# Fitting a minibinder to a RelE/ParE family toxin

How does a small helical protein cover hydrophobic side chains that lie among lysines and arginines? This is the problem posed by a site on a type II toxin-antitoxin system RelE/ParE family toxin from Ignavibacteria, where packing must be reconciled with charges that need water or a polar partner.

Target sequence: MHKIEILASADKALKKINPKDRALIAGEINKLSKNPRPYGYKKLKGTKFYRIRIGNFRVIYQINNKKLLVLVVRIAHRKEVYKK

Starting binder, 69 residues: SERARERFKSDFLTILVPAMRKGEDLESVVRSFLRRNPEYVSPEMADRLIELARKGNFNGIIDIVLEDD

Here is the predicted structure of the unmutated complex.
């Protein structure tokens, strides 16, 4: 099983999300401990990052198999990515 | 090119994420990377990344680097 670590900046973003969506996102993140590549995952081409989506939110994370670690680096609403 | 953008993402994030975890000065890390790799981004994009780094805005940097991924 992989340990889950959430970068401070991602945790800060998660805490600004309404409680219902925050709980759903946290639940899906916790599932990465047993399966870091769940159904519907995407590997971000050319990087060591992966993405899962929960409703209109996305979670970007790394997998370190040597340390058995999933590092969550970004949690964002899809619309926040298009800010000019 | 697409391969150049992929190398940029890989190289930059390989340095940037550990720097964030260690609490290193984000502006210094970003400036050093862009100086060593001037071909990856336009001068305008470089200025945007440095400004975000100066503000400590890691999330903004990630959003630019991984644009719509």
């Amino acid at each position: 099983m992989h340990k889950i670590e959430i970068l401070a900046s991602a945790d800060k973003a998660l805490k600004k999300i309404n409680p219902k969506d925050r709980a759903l996102i946290a639940g899906e993140i916790n599932k990465l401990s047993k399966n870091p590549r769940p159904y519907g995952y995407k590997k971000l081409k050319g990087t060591k990052f992966y993405r899962i989506r929960i409703g209109n939110f996305r979670v970007i994370y790394q997998i370190n198999n040597k340390k058995l670690l999933v590092l969550v680096v970004r949690i964002a609403h899809r619309k926040e990515v298009y800010k000019k | 090119s697409e391969r150049a953008r992929e190398r940029f993402k890989s190289d930059f994030l390989t340095i940037l994420v550990p720097a964030m975890r260690k609490g290193e000065d984000l502006e210094s890390v970003v400036r050093s990377f862009l100086r060593r790799n001037p071909e990856y981004v336009s001068p305008e994009m470089a200025d945007r990344l440095i400004e975000l780094a100066r503000k400590g805005n890691f999330n903004g940097i990630i959003d630019i680097v991984l644009e719509d991924d």

All structures and binding outcomes here are computer predictions, not measurements. Each step modifies the best design so far, and substitutions carry forward only where stated. Residues belong to the binder unless marked as the target's.

## Step 1

Q: F58 in helix 4 rests on target L7, while the terminal D69 touches target L44 and makes a backbone hydrogen bond to target R58. What does F58I/D69Q do?

A: Predicted binding is reduced. I58 shifts to target S9, Q69 adds a hydrogen bond to the target K45 backbone, and V17 loses target V73. Lost hydrophobic packing may outweigh the new bond.

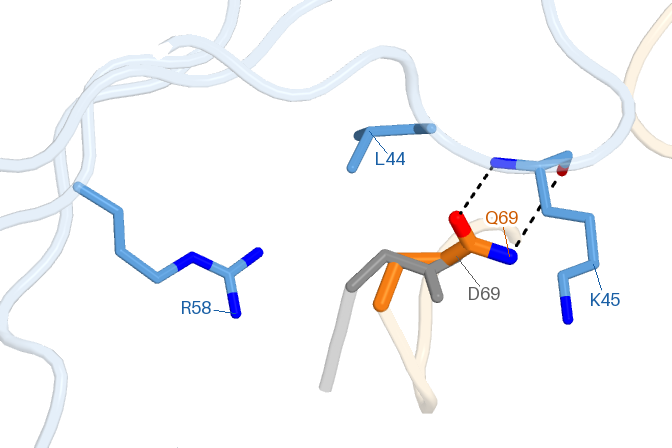
D69Q near target L44, K45 and R58, with the old side chain gray, the new one orange and target residues blue. Each close-up shows one of several predicted models, with close polar atoms joined by dashes; only those that persist from model to model count as bonds in the text.

## Step 2

Q: E6 in helix 1 touches target K45 and G46; N59 in helix 4 hydrogen-bonds to the target S9 backbone and contacts target R74. How does E6I/N59K fare?

A: Predicted affinity is far lower, and no reliable complex emerges. Lysine beside target R74 may be repelled, though I6 could also contribute.

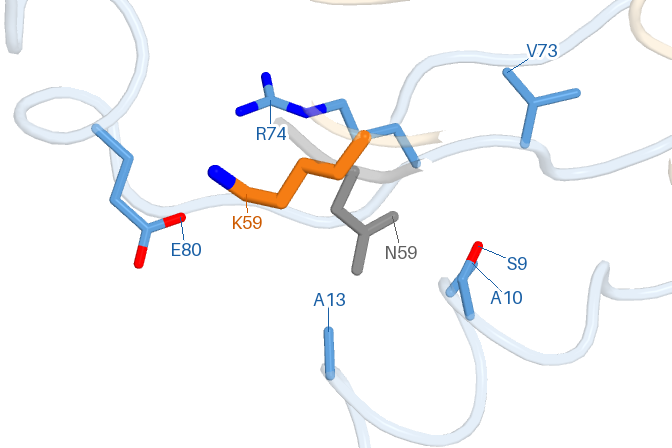
N59K with target S9, V73 and R74.

## Step 3

Q: E6 lies against target K45 and G46, T14 has no steady partner, and M20 grazes target L7 and S9. What follows from E6H/T14E/M20E, all in helix 1?

A: The variant is predicted to bind more tightly, and all three carry forward. H6 keeps the old contacts, E14 just reaches target K48, and E20 hydrogen-bonds to target S9. Better polar pairing is a plausible reason.

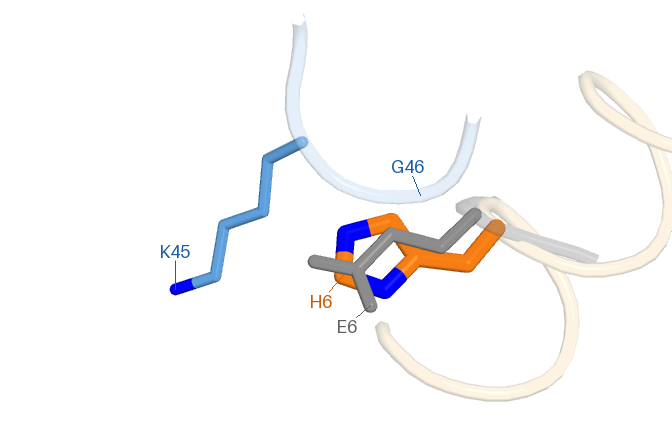
E6H beside target K45 and G46.

## Step 4

Q: In helix 1, L13 covers target T47 and F49, while R21 forms a salt bridge with target E5. What is the effect of L13H/R21E?

A: The predicted effect is negative. H13 gains a hydrogen bond to the target K48 backbone, but E21 now faces the like charge of target E5. Trading attraction for repulsion probably contributes.

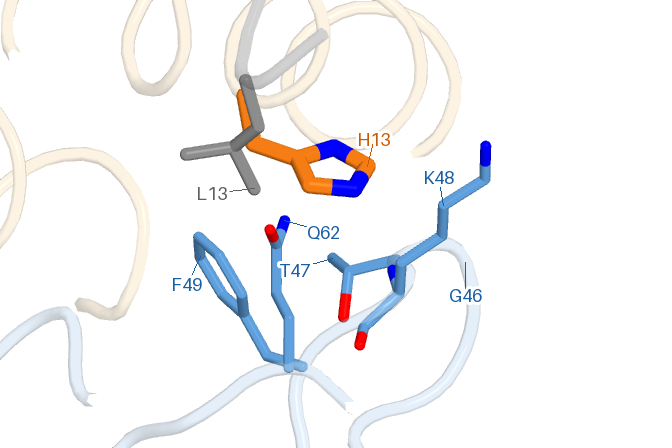
L13H with target T47, K48 and F49.

## Step 5

Q: Loop residue E39 has no steady target contact, and D69 meets target L44 and R58. How does E39Q/D69Q compare?

A: Predicted binding is improved, and both are kept. Q69 retains target L44 and hydrogen-bonds to the target K45 backbone, F58 gains target V73, and Q39 stays free. The new bond may help, although it also forms in step 1, so the accompanying changes seem to matter.

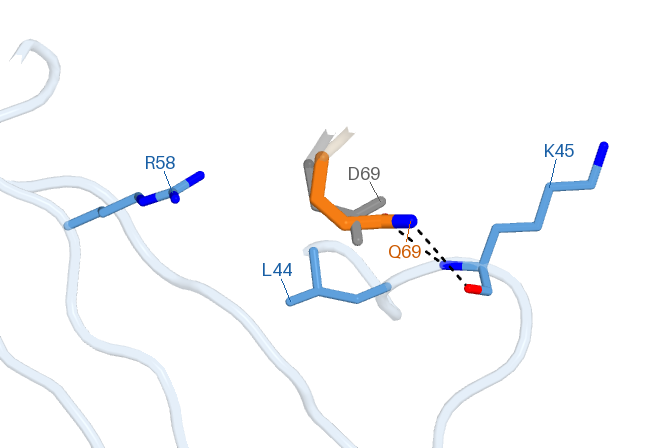
D69Q with target L44, K45 and R58.

## Step 6

Q: N59 bonds to the target S9 backbone, and loop residue E67 brushes target Y82. What happens with N59Q/E67A?

A: This design is predicted to bind more weakly. Q59 hydrogen-bonds to target S9, R74 and the V73 backbone, yet F58 loses contact with target S9 and V73. The longer amide may disturb neighboring packing.

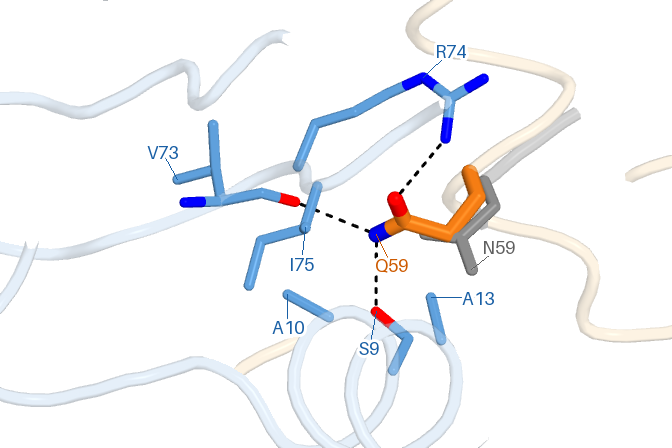
N59Q among target S9, V73 and R74.

## Step 7

Q: L52 in helix 3 is off the interface, whereas I62 in helix 4 leans on target R74. What does L52Y/I62R bring?

A: Predicted binding is sharply reduced, leaving the binder's placement uncertain. Arginine facing arginine is a likely problem, but Y52 might also disturb the fold.

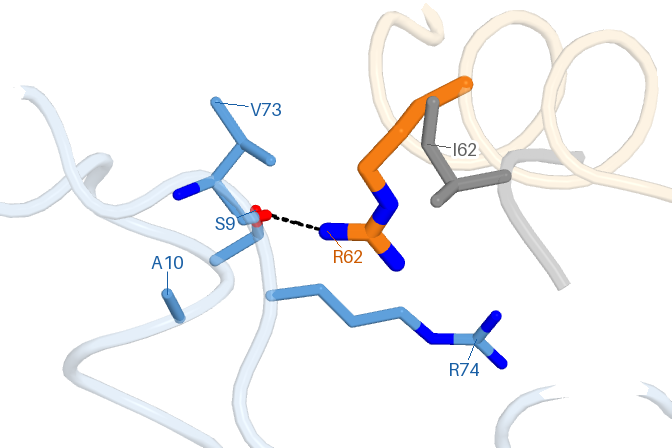
I62R near target V73 and R74.

## Step 8

Q: S10 in helix 1 skims target G46, and V65 in helix 4 has no steady partner. How does S10G/V65L fare?

A: Predicted affinity is higher, so both carry forward. G10 lightly touches target G46 and T47, L65 gains no partner, and some contacts disappear, including a salt bridge from E14 to target K48. The contacts do not explain the gain.

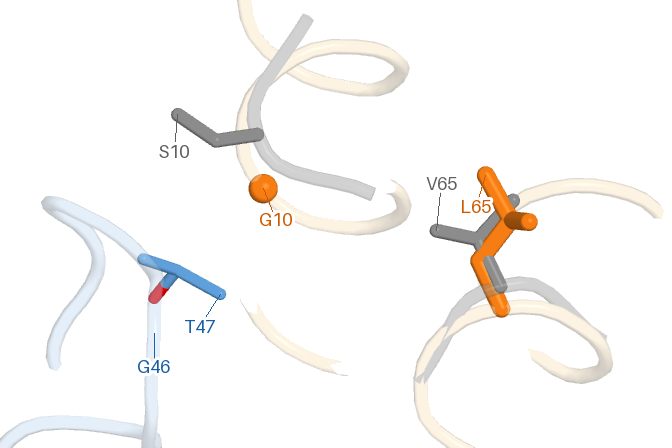
S10G/V65L with target G46 and T47.

## Step 9

Q: Neither V30 in helix 2 nor R48 in helix 3 steadily touches the target. What does V30T/R48K do?

A: Predicted binding is essentially unchanged. Both replacements also stay clear of the target, presumably why they matter little.

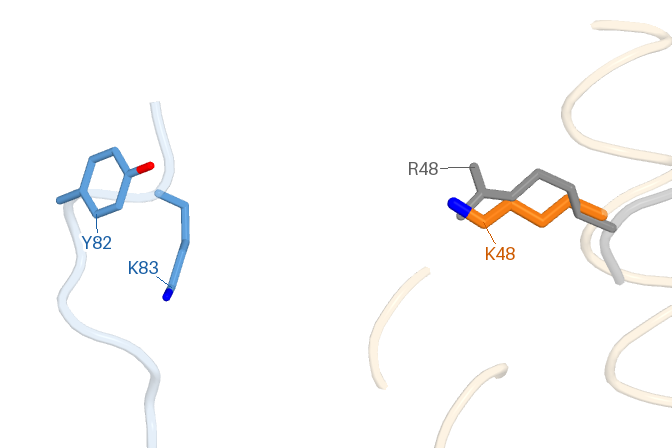
R48K with target Y82 and K83.

## Step 10

Q: R35 in helix 2 is outside the interface, and F58 sits on target L7. What comes of R35A/F58I?

A: Predicted affinity is about the same. I58 only grazes target L7 and S9, E20 loses its hydrogen bond, and R21 gains target L71, perhaps compensating. Phenylalanine appears dispensable in this background.

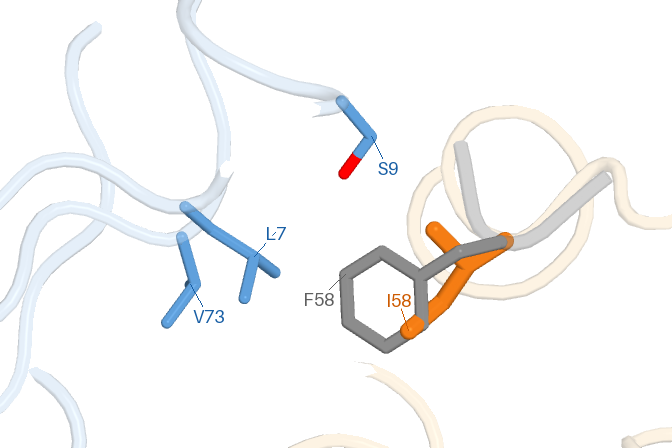
F58I beside target L7, S9 and V73.

## Step 11

Q: L13 lies against target F49, while E51 in helix 3 has no target partner. How does L13I/E51D compare?

A: The predicted effect is roughly neutral. I13 still meets target F49, which gains E14 and loses V17 as neighbors. A similarly sized aliphatic side chain seems sufficient.

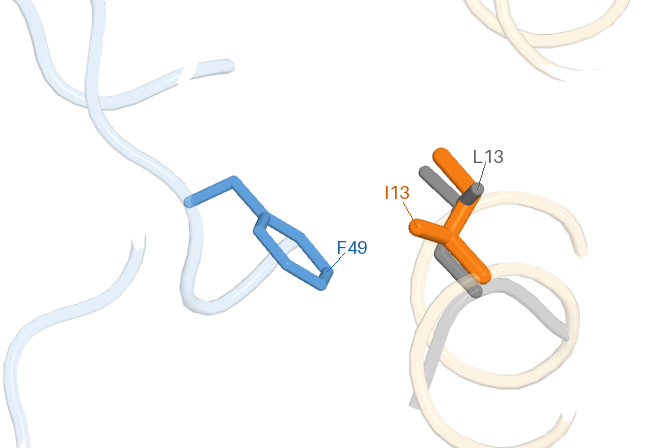
L13I against target F49.

## Step 12

Q: G10 skims target G46 and T47, F58 contacts target L7, and Q69 hydrogen-bonds to target K45 and R58. What follows from G10N/F58L/Q69L?

A: The variant scores far below the best design so far and cannot be placed reliably. Leucine lacks glutamine's bonding amide, and N10 may crowd the target loop, but the causes cannot be separated.

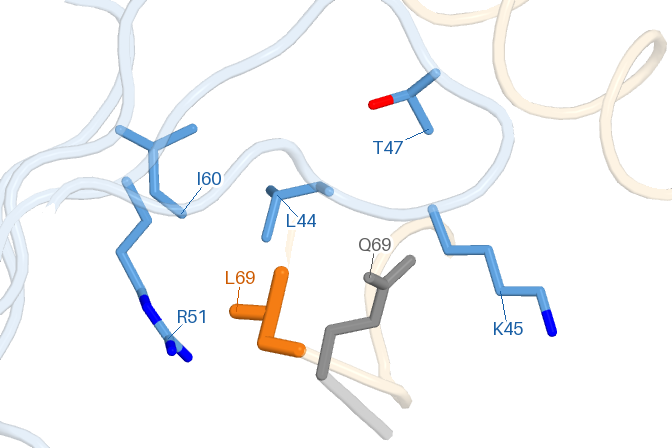
Q69L with target L44, K45 and I60.

## Step 13

Q: R36 in helix 2 and E67 currently lack steady target contacts. What happens with R36E/E67A?

A: Predicted affinity hardly moves. E36 remains free and A67 just reaches target Y82. This tolerance of E67A points to N59Q as the likelier cause in step 6.

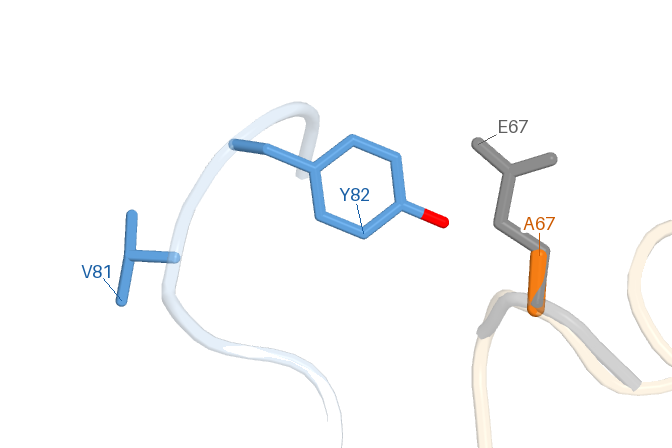
E67A near target V81 and Y82.

## Step 14

Q: R48 has no steady partner, while Q69 engages target L44, K45 and R58. What does R48Y/Q69T do?

A: Predicted affinity is lower. Neither new residue holds a target contact, suggesting that threonine cannot reproduce glutamine's fit against the target loop.

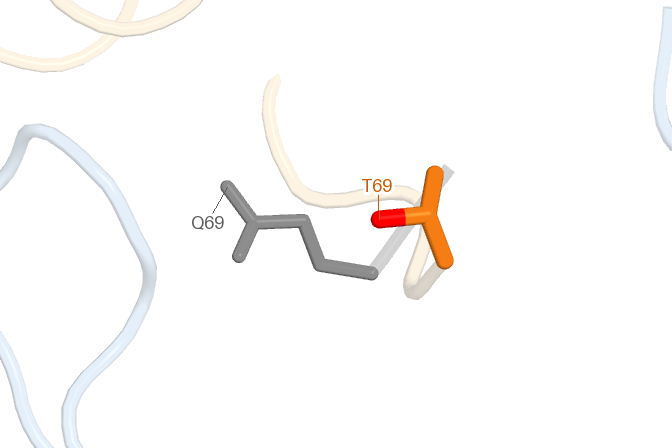
Q69T, with the old binder laid onto the new pose and no target residue close enough to draw.

## Step 15

Q: L13 contacts target F49; L52 and loop residue N57 sit outside the interface. How does L13F/L52I/N57D fare?

A: Predicted binding is reduced. F13 touches both target T47 and F49, while I52 and D57 gain no partners. The contacts offer no clear explanation, though the ring may fit less comfortably.

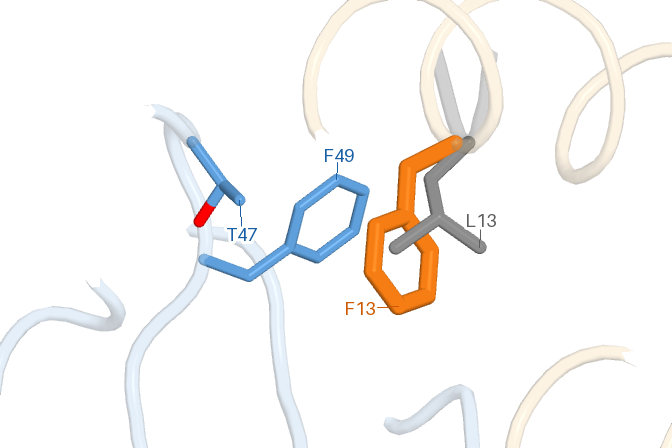
L13F with target T47 and F49.

## Step 16

Q: Neither N57 nor G60, in helix 4, has a steady target contact. What is the effect of N57S/G60Q?

A: Predicted binding is about unchanged. S57 and Q60 also make no lasting contact, so these positions appear to allow some variety.

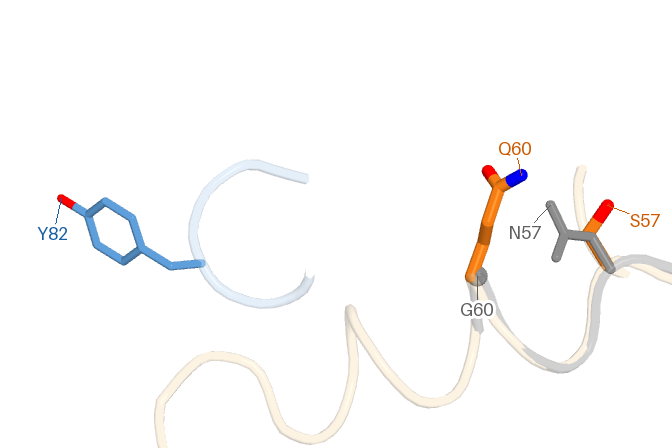
N57S/G60Q with target Y82.

## Step 17

Q: E14 rests against target K48, while N57 and E67 have no steady partners. What comes of E14W/N57M/E67L?

A: The predicted effect is strongly negative, with no dependable binding arrangement. Replacing polar residues, two of them acidic, with hydrophobic ones may suit this basic target poorly.

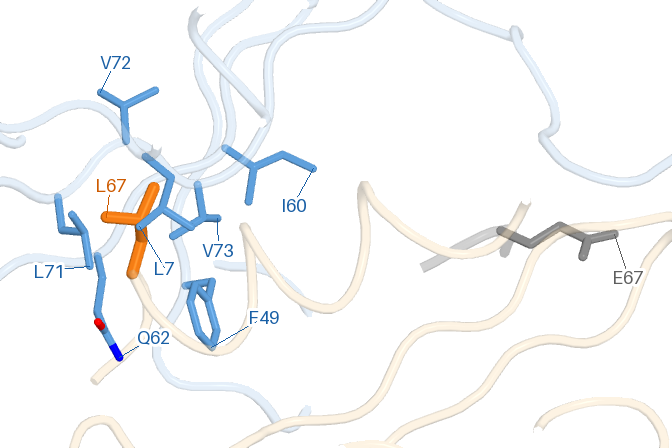
E67L, with the variant laid onto the earlier design's pose, near target F49, I60 and V73.

## Step 18

Q: I15, S28 and G60, in helices 1, 2 and 4, all lack steady target contacts. How does I15A/S28R/G60E compare?

A: It scores about level with the best design so far. The new residues stay off the interface. E14 gains target F49 and I62 gains target V73, without evident benefit.

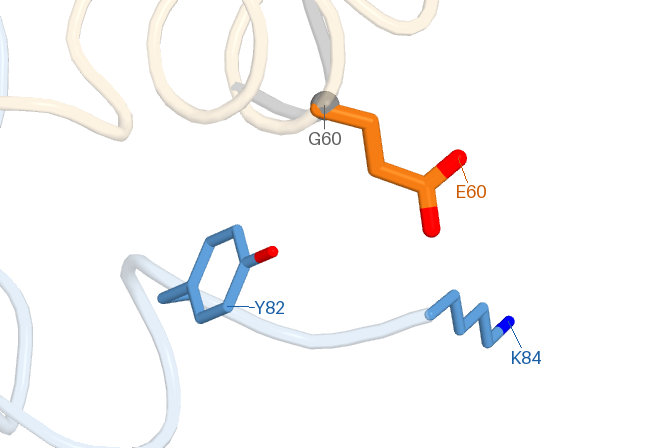
G60E with target Y82 and K84.

## Step 19

Q: R48 and L52 in helix 3 hold no target contacts. What does R48W/L52R bring?

A: Predicted affinity stays much the same. W48 now lies against target Y82 and K84, and R52 brushes target K83. Contacts with this possibly mobile chain end may be worth little.

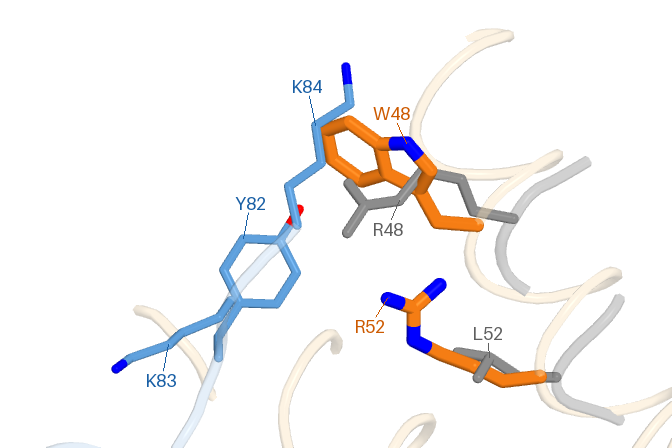
R48W/L52R with target Y82, K83 and K84.

## The resulting design

The overall best comes from step 8, carries E6H/S10G/T14E/M20E/E39Q/V65L/D69Q, and is predicted to bind far more tightly than the start.

Final sequence: SERARHRFKGDFLEILVPAERKGEDLESVVRSFLRRNPQYVSPEMADRLIELARKGNFNGIIDILLEDQ

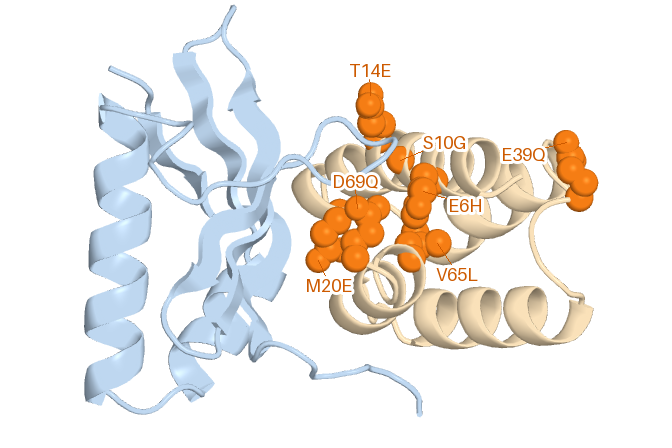
The final complex, with the target pale blue, the binder pale orange and side chains that differ from the start as orange spheres.

## What this target wants

The predictions favor hydrophobic packing from helices 1 and 4: L13 and V17 on target F49, F58 on target L7, I62 along target R74, and L66 on target L44 and I60. Position 13 accepts leucine or isoleucine, while isoleucine at 58 is tolerated in one of two settings. Positions 17 and 66 are untested.

Around this packing, they favor matched polar partners: R21 with target E5, D63 with target R74, E14 near target K48, and E20 and the short amide of N59 at target S9. H6, G10 and Q69 line the target loop around K45 and G46. Because the gains come in combinations, no single substitution earns the credit.

The predictions argue against like charges facing target E5 or R74, rings at position 13, leucine or threonine at 69, and replacing several polar surface residues with hydrophobic ones, each inferred from combined changes. Extra contacts alone do not ensure tighter predicted binding.